Client: My target is a TerD domain-containing protein from Actinomycetes, with this sequence: MFTTLRDENGAALDYVTMALGWDPVRPGRWFGAPGKDIDLNASALLFAGDQIADVVYHEQLSSRDGAVRHLGDSTTGEGKGDNEIITVDLTRLSPEITAAVFIVTCYTGQTFEQIENAFCRLIDSVSGIELARFDLSAGGSHTGLVMCKVYRSDGVWQFESIGETMRAEHPAEAVPLVREFLATRI

The starting design is a 64-residue minibinder: QRRRDRDDDEEFREIFRELFPRIMNAKNREERRRLLKQLRPLIDRYDNRRARRFYRILMRIYAQ

Structure prediction before any mutation:
Amino acid sequence: MFTTLRDENGAALDYVTMALGWDPVRPGRWFGAPGKDIDLNASALLFAGDQIADVVYHEQLSSRDGAVRHLGDSTTGEGKGDNEIITVDLTRLSPEITAAVFIVTCYTGQTFEQIENAFCRLIDSVSGIELARFDLSAGGSHTGLVMCKVYRSDGVWQFESIGETMRAEHPAEAVPLVREFLATRI
Amino acid sequence: QRRRDRDDDEEFREIFRELFPRIMNAKNREERRRLLKQLRPLIDRYDNRRARRFYRILMRIYAQ
């Protein structure tokens, strides 16, 4: 199922935001309890057809065309609400870019079941309306999620929720799986 | 290592930005291995933990 990226008046959305949030390490009940810092990362993989053209992630905070920007920098989940944010200016994406795939990876290697209150969501940046939301705590013994695909077809931007869990701690590990969601022709 | 200079970080980021799509888009294992061989000396030169993690991840993908 896909959804056209339009506001309530039918106008095309110009900006979307991927947001990722989680809580810091769980409080131990006694000294020595496991409570390592948890570093979830939001990433955007930018594709021209089935070819990766660019990546926005913790080591590369903006796309070449400047249309996709990583604005969050939390490494511990400290702070309330959204801890990492990626913004996309859909009007500025280079013409060859046909899709942006958003993913979550746990850089520190915890599985989602070990992380409290972890979530990611897609938002209309202007209205603040949440377009999609994923509860990562239901992700079981996995370290990554392919969240959704924002793509254009006949010049119209759409999104498709994916919600596929994976074992990935770095966006490079996600590329083979992400391609499976792009290789389908129809 | 006592790092100080953002010039090293910037040069690494530029190299990484160029090589990452090429490695990920490689047509076959032989081409990807050739690109990874070009990357190894740069990883050794910069002695950068992020670069080492990236290289380790790519080697893990080949082992899969």
């Amino acid at each position: 199922m896909f959804t056209t990226l339009r506001d309530e008046n039918g106008a095309a959305l110009d900006y979307v935001t991927m947001a990722l949030g989680w809580d810091p390490v769980r409080p131990g009940r006694w000294f020595g309890a496991p409570g390592k810092d948890i570093d979830l990362n939001a990433s955007a993989l930018l594709f021209a057809g089935d070819q990766i053209a660019d990546v926005v992630y913790h080591e590369q905070l903006s796309s070449r065309d400047g249309a996709v920007r990583h604005l969050g920098d939390s490494t511990t989940g400290e702070g309330k609400g959204d801890n990492e944010i990626i913004t996309v200016d859909l009007t500025r994406l280079s013409p060859e870019i046909t899709a942006a795939v958003f993913i979550v990876t746990c850089y520190t290697g915890q599985t989602f079941e070990q992380i409290e209150n972890a979530f990611c969501r897609l938002i209309d940046s202007v209205s603040g309306i949440e377009l999609a939301r994923f509860d990562l705590s239901a992700g079981g013994s996995h370290t990554g999620l392919v969240m959704c695909k924002v793509y254009r077809s006949d010049g119209v931007w759409q999104f498709e929720s994916i919600g596929e869990t994976m074992r990935a701690e770095h966006p490079a590990e996600a590329v083979p799986l992400v391609r499976e969601f792009l290789a389908t022709r129809i | 290592q006592r790092r100080r200079d953002r010039d090293d970080d910037e040069e690494f980021r530029e190299i990484f930005r160029e090589l990452f799509p090429r490695i990920m888009n490689a047509k076959n294992r032989e081409e990807r291995r050739r690109l990874l061989k070009q990357l190894r000396p740069l990883i050794d030169r910069y002695d950068n933990r992020r670069a080492r993690r990236f290289y380790r991840i790519l080697m893990r993908i080949y082992a899969q």

How does it sit on the target?

Consultant: The structures and binding effects discussed here are all computed, not measured. The binder docks through helices 1 and 3. On helix 1, R17 and E18 form salt bridges with target D54 and R64, respectively. Binder F20 and M24 cover a nonpolar patch made of target I52, V55, A172 and V175, while binder N25 hydrogen bonds to target R179 and the I52 backbone.

On helix 3, R50, R53 and R60 pair with the target's E59, E169 and E173, in that order. Binder F54 and I57 rest against target H170.

Client: The first mutant is E18→D, in helix 1. What happens when the partner of target R64 gets shorter?

Consultant: The edit is predicted to be tolerated, with no real gain. Aspartate keeps the charge but only grazes R64, which suggests that a full salt bridge here adds little. The starting design remains the template, meaning the best design so far, on which the next edit is made.

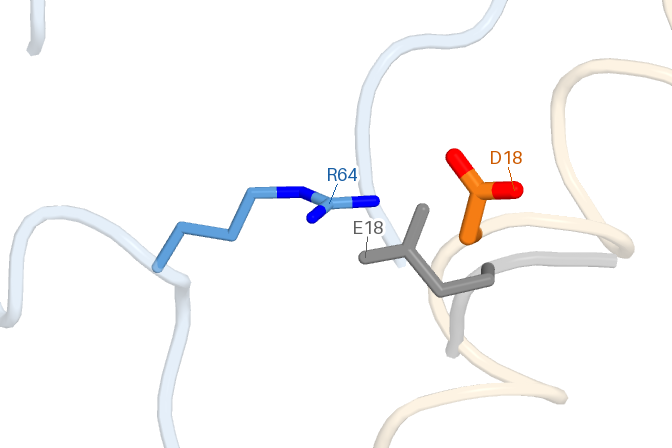
Binder edit E18→D beside target R64, with the old side chain in gray, the new one in orange and the target in blue. Throughout, dashed lines are the polar contacts of just the one model drawn; the discussion ignores those that don't recur across predictions.

Client: What about R60→Q, in helix 3? That arginine pairs with target E173.

Consultant: Computed binding stays about level. Glutamine makes no lasting contact with the target, so this salt bridge also looks dispensable. The template keeps R60.

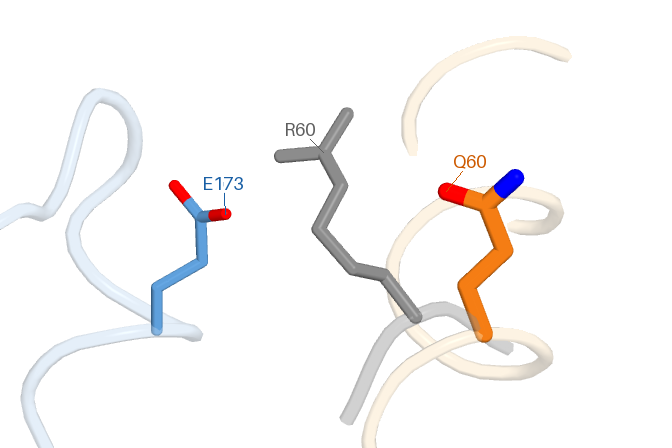
Binder edit R60→Q, shown with target E173.

Client: In helix 1, R17 bridges to target D54, lies against Q60 and R64, and hydrogen bonds to the S62 backbone. How does R17→L fare?

Consultant: It is predicted to impair binding, and R17 stays. The mutant cannot be placed reliably on the target, so its contacts are unknown. A plausible cause is that leucine has neither the charge nor the hydrogen bond donors that arginine offers this polar site.

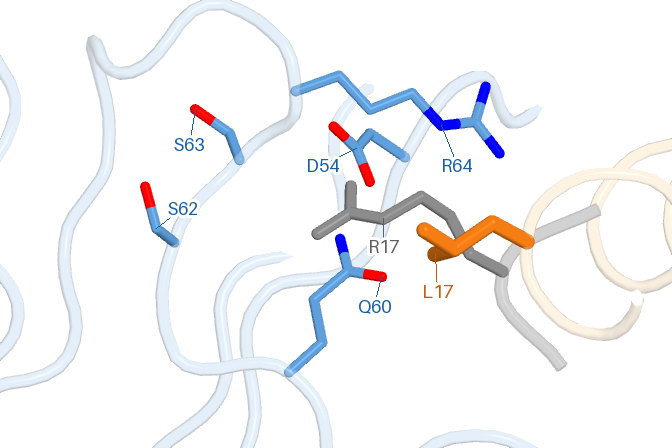
Binder edit R17→L with target D54, Q60, S62, S63 and R64.

Client: R50→E reverses a charge in helix 3, where the arginine lies against target E59 and forms a salt bridge with it. What follows?

Consultant: Computed binding goes up, and this mutant becomes the template. E50 still touches E59, despite their like charges, but it now hydrogen bonds to target Y107 and H170. Meanwhile, binder R13 takes over the salt bridge with E59, and binder R53 gains a hydrogen bond to Y107. These new interactions probably outweigh the repulsion. Judging the edit by the original charge pair alone would miss how neighboring residues can rearrange.

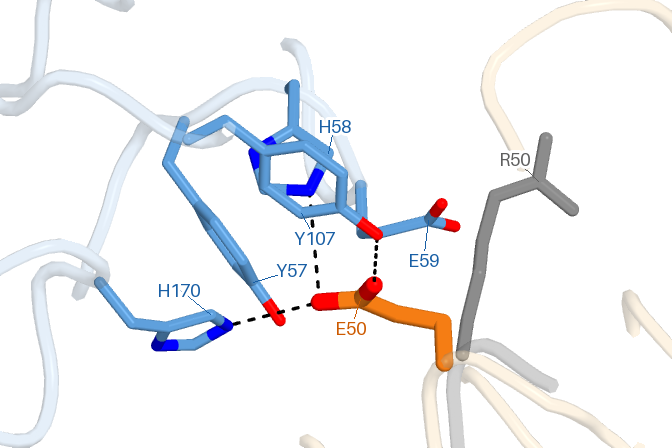
Binder edit R50→E among target Y57, H58, E59, Y107 and H170.

Client: In this template, M24 of helix 1 touches target I52, A172 and V175, and its backbone hydrogen bonds to R179. What does M24→A do?

Consultant: It is predicted to be advantageous and is carried forward with E50. Alanine gives up the side chain packing but keeps the backbone bond to R179. Binder Y62 also gains a hydrogen bond to the backbone of target A172. Removing bulk may let the end of helix 3 settle against the target, though that is an inference.

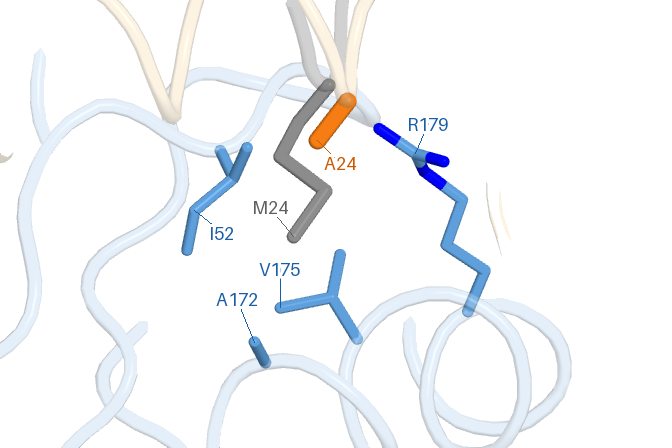
Binder edit M24→A with target I52, A172, V175 and R179.

Client: E18 still pairs with target R64. How does E18→D do on the updated template?

Consultant: Predicted binding is again essentially unchanged, so E18 stays. As before, the shorter acid hardly reaches R64. Binder R17 picks up a hydrogen bond to target Q60, and binder I57 meets target A172, without any clear net benefit.

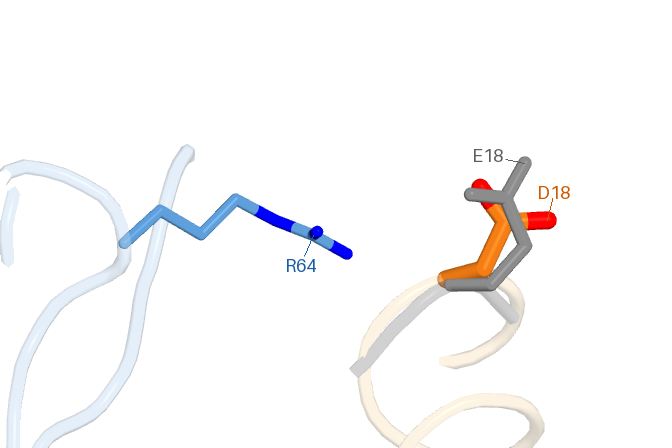
Binder edit E18→D next to target R64.

Client: Next is P21→L. The proline sits in helix 1, against target I52.

Consultant: This mutant is a better predicted binder, so L21 joins A24 and E50 in the template. Leucine keeps the I52 contact and extends along the target strand to A53 and D54. Nearby, binder E14 gains a salt bridge with target R64, while R17 and the backbone of R13 hydrogen bond to target Q60. Leucine probably helps by covering more of the strand. It also restores the backbone NH that proline lacks, which may make the helix more regular.

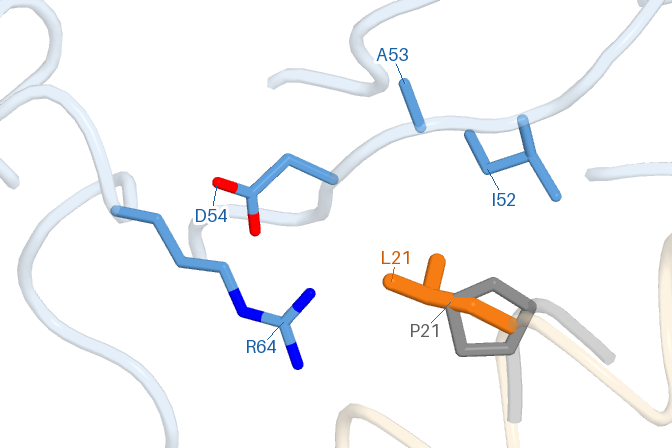
Binder edit P21→L with target I52, A53, D54 and R64.

Client: R53, in helix 3, leans on target Y107, hydrogen bonds to its backbone and pairs with E169. What is the result of R53→H?

Consultant: Computed binding goes down, and the edit is dropped. Histidine still touches Y107 but makes neither the hydrogen bond nor the salt bridge, and binder F20 loses contact with target V175. A short, mostly neutral ring seems unable to match arginine's reach and charge.

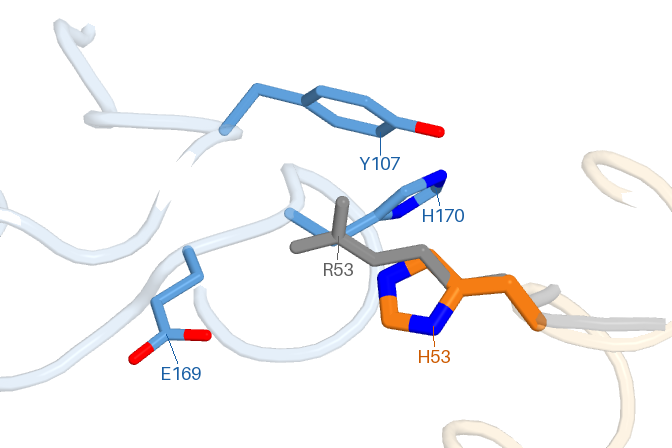
Binder edit R53→H with target Y107, E169 and H170.

Client: And R49→A? That arginine is also in helix 3, with no persistent target contact.

Consultant: The mutant ranks about the same in the predictions, leaving the template as it is. Alanine does not engage the target either, so this side chain appears to matter little to the interface.

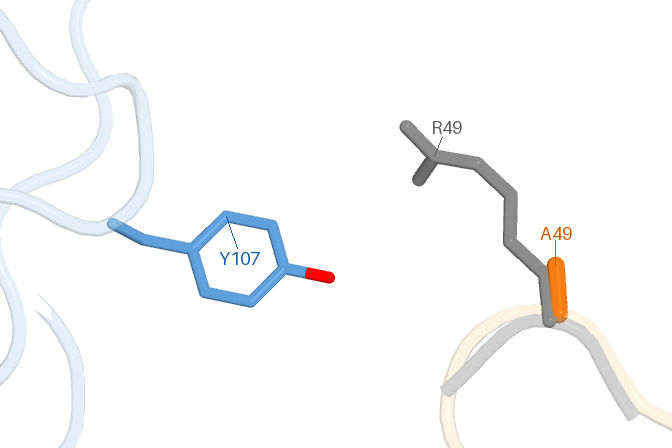
Binder edit R49→A, shown with target Y107.

Client: R60→L puts a nonpolar residue where helix 3 pairs with target E173. How does it compare?

Consultant: It is predicted to be tolerated, though it is not adopted. Like glutamine, leucine loses the salt bridge and finds no stable contact in its place. That supports the idea that this position can do without a positive charge.

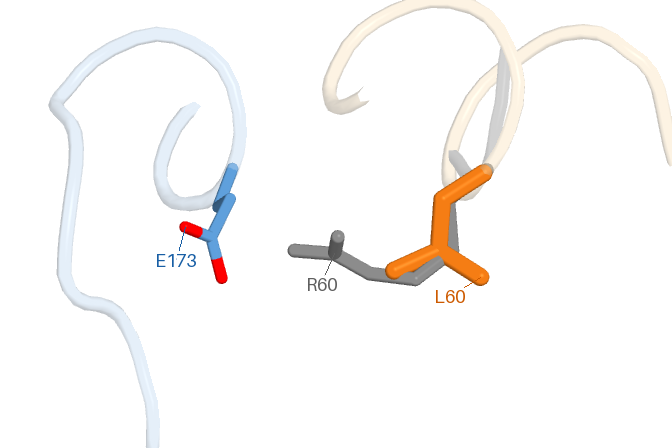
Binder edit R60→L beside target E173.

Client: Back in helix 1, R17 now hydrogen bonds to target Q60, besides contacting D54, S62 and R64. What about R17→H?

Consultant: That gives a poorer predicted binder, so the template keeps arginine. Histidine hydrogen bonds to D54 and touches target V55 and Q60, but the salt bridge and the bonds to Q60 and the S62 backbone disappear. Binder R13, E14 and F20 also lose contacts with target Q60, R64 and V175, respectively. Arginine may therefore help seat this whole stretch of helix.

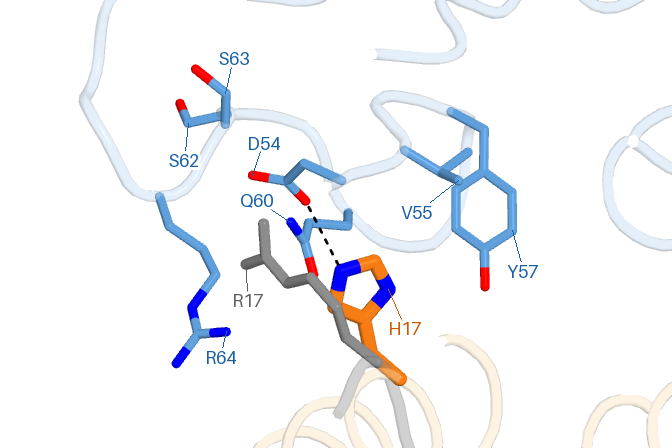
Binder edit R17→H among target D54, V55, Y57, Q60, S62, S63 and R64.

Client: R53→M places a long, uncharged side chain where helix 3 meets target Y107 and E169. What is the prediction?

Consultant: The edit is predicted to be damaging and is left out. Methionine lies against Y107 but cannot replace the hydrogen bond to its backbone or the bridge to E169. Packing also lapses between binder E50 and Y107, and between binder F20 and target V175. Together with the histidine result, this suggests that touching Y107 is not enough without arginine's polar tip.

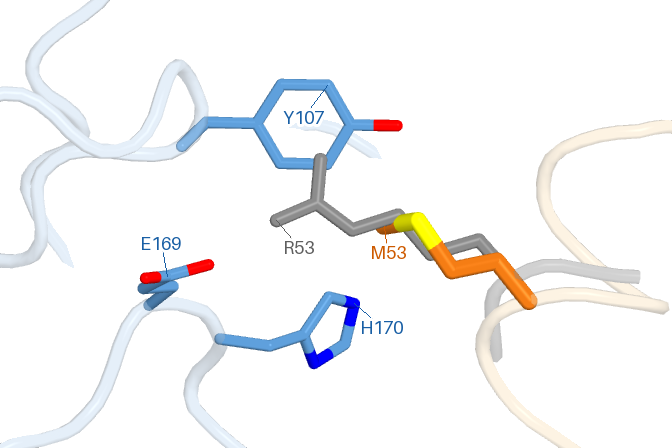
Binder edit R53→M with target Y107, E169 and H170.

Client: How about R60→T, again replacing the helix 3 partner of target E173?

Consultant: This mutant ranks worse for predicted binding, and R60 remains. Threonine has no settled contact with the target, but neither do glutamine and leucine, so the missing salt bridge alone cannot explain the result. Some contacts even appear elsewhere, including binder F54 against target Y57. One possibility is that threonine, which branches right next to the backbone, suits the helix less well.

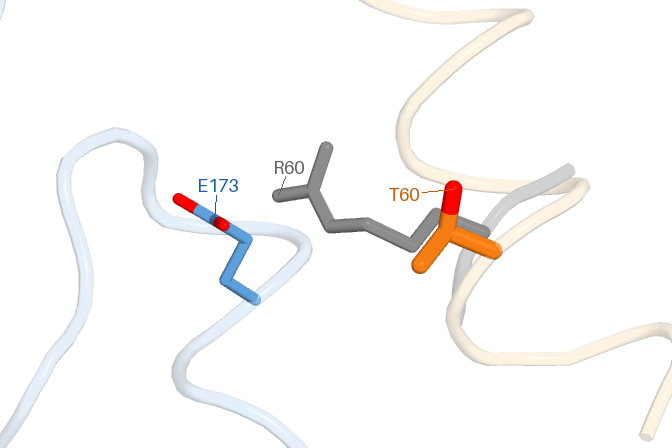
Binder edit R60→T next to target E173.

Client: I57, in helix 3, rests on target H170 and E173. What does I57→L change?

Consultant: It is predicted to impair binding, so isoleucine is retained. Leucine touches the same target residues, while the backbone of binder R13 loses its hydrogen bond to target Q60. The local contacts do not explain the drop, although the two isomers may fit the surface differently.

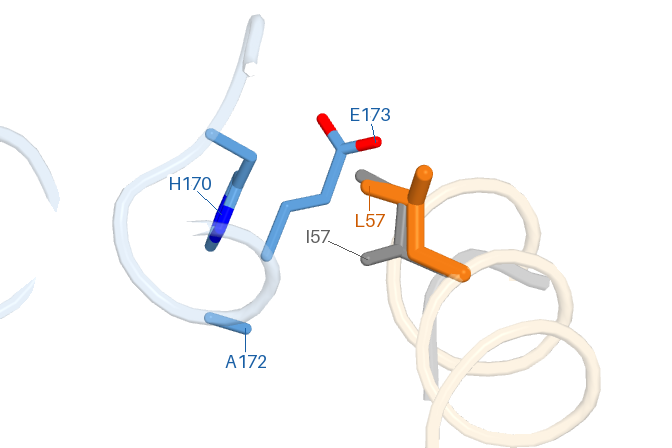
Binder edit I57→L with target H170, A172 and E173.

Client: In the current template, E50 of helix 3 hydrogen bonds to target H58 and Y107 and lies against E59 and Y107. What happens with E50→D?

Consultant: Computed binding holds roughly steady, and the template keeps E50. Aspartate remains near E59 and preserves the hydrogen bond to Y107, but loses the packing and the H58 bond. An acid that can reach Y107 may be the useful feature that the two share.

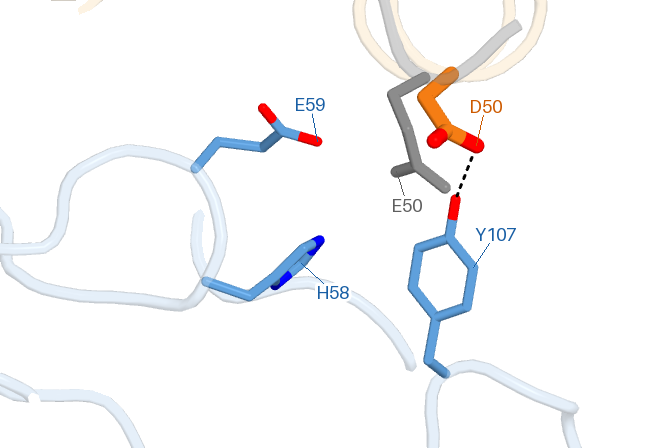
Binder edit E50→D with target H58, E59 and Y107.

Client: What about R17→Y, at the helix 1 position that contacts target D54, Q60, S62 and R64?

Consultant: Computed binding goes down, so the edit is not kept. Tyrosine hydrogen bonds to target D54, Q60 and the V55 backbone, and sits against V55, Q60 and R64. Even so, it lacks the salt bridge and the S62 bond, and binder R13, E14 and F20 lose the same contacts as with histidine. The site seems to prefer arginine's charge and geometry to these alternative hydrogen bonds.

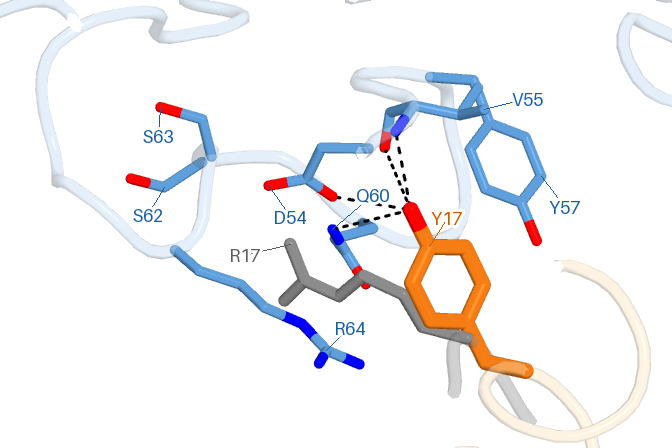
Binder edit R17→Y among target D54, V55, Y57, Q60, S62, S63 and R64.

Client: Which design comes out best overall?

Consultant: The one carrying P21→L, M24→A and R50→E. It is a far better predicted binder than the starting design, and its interface is modelled with confidence. Its sequence is: QRRRDRDDDEEFREIFRELFLRIANAKNREERRRLLKQLRPLIDRYDNREARRFYRILMRIYAQ

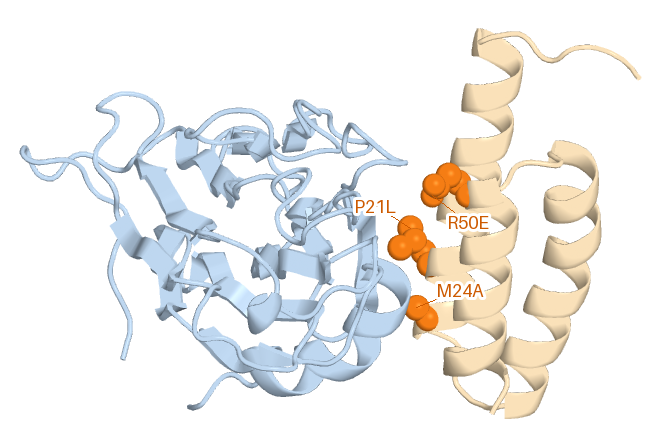
The whole final complex, with the target in pale blue, the binder in pale orange and the side chains that differ from the start as orange spheres.

Client: So what does this target want from a binder?

Consultant: The predictions favor an arginine anchor on each contacting helix: R17 for target D54, Q60 and S62, and R53 for target Y107 and E169. Around these, they favor leucine at binder position 21, along the target strand from I52 to D54, and a small residue, alanine, at 24. Position 50 does well with an acid that hydrogen bonds to target Y107, leaving binder R13 to pair with E59. Position 57 prefers isoleucine to leucine against target H170 and E173.

Binder F20, N25, F54, I61 and Y62 also line the modelled interface, but no edit tests their importance. There is some freedom for aspartate at 18, alanine at 49, and glutamine or leucine at 60. The predictions argue against threonine at 60, and against trading the arginines at 17 and 53 for side chains that offer packing or hydrogen bonds without the positive charge.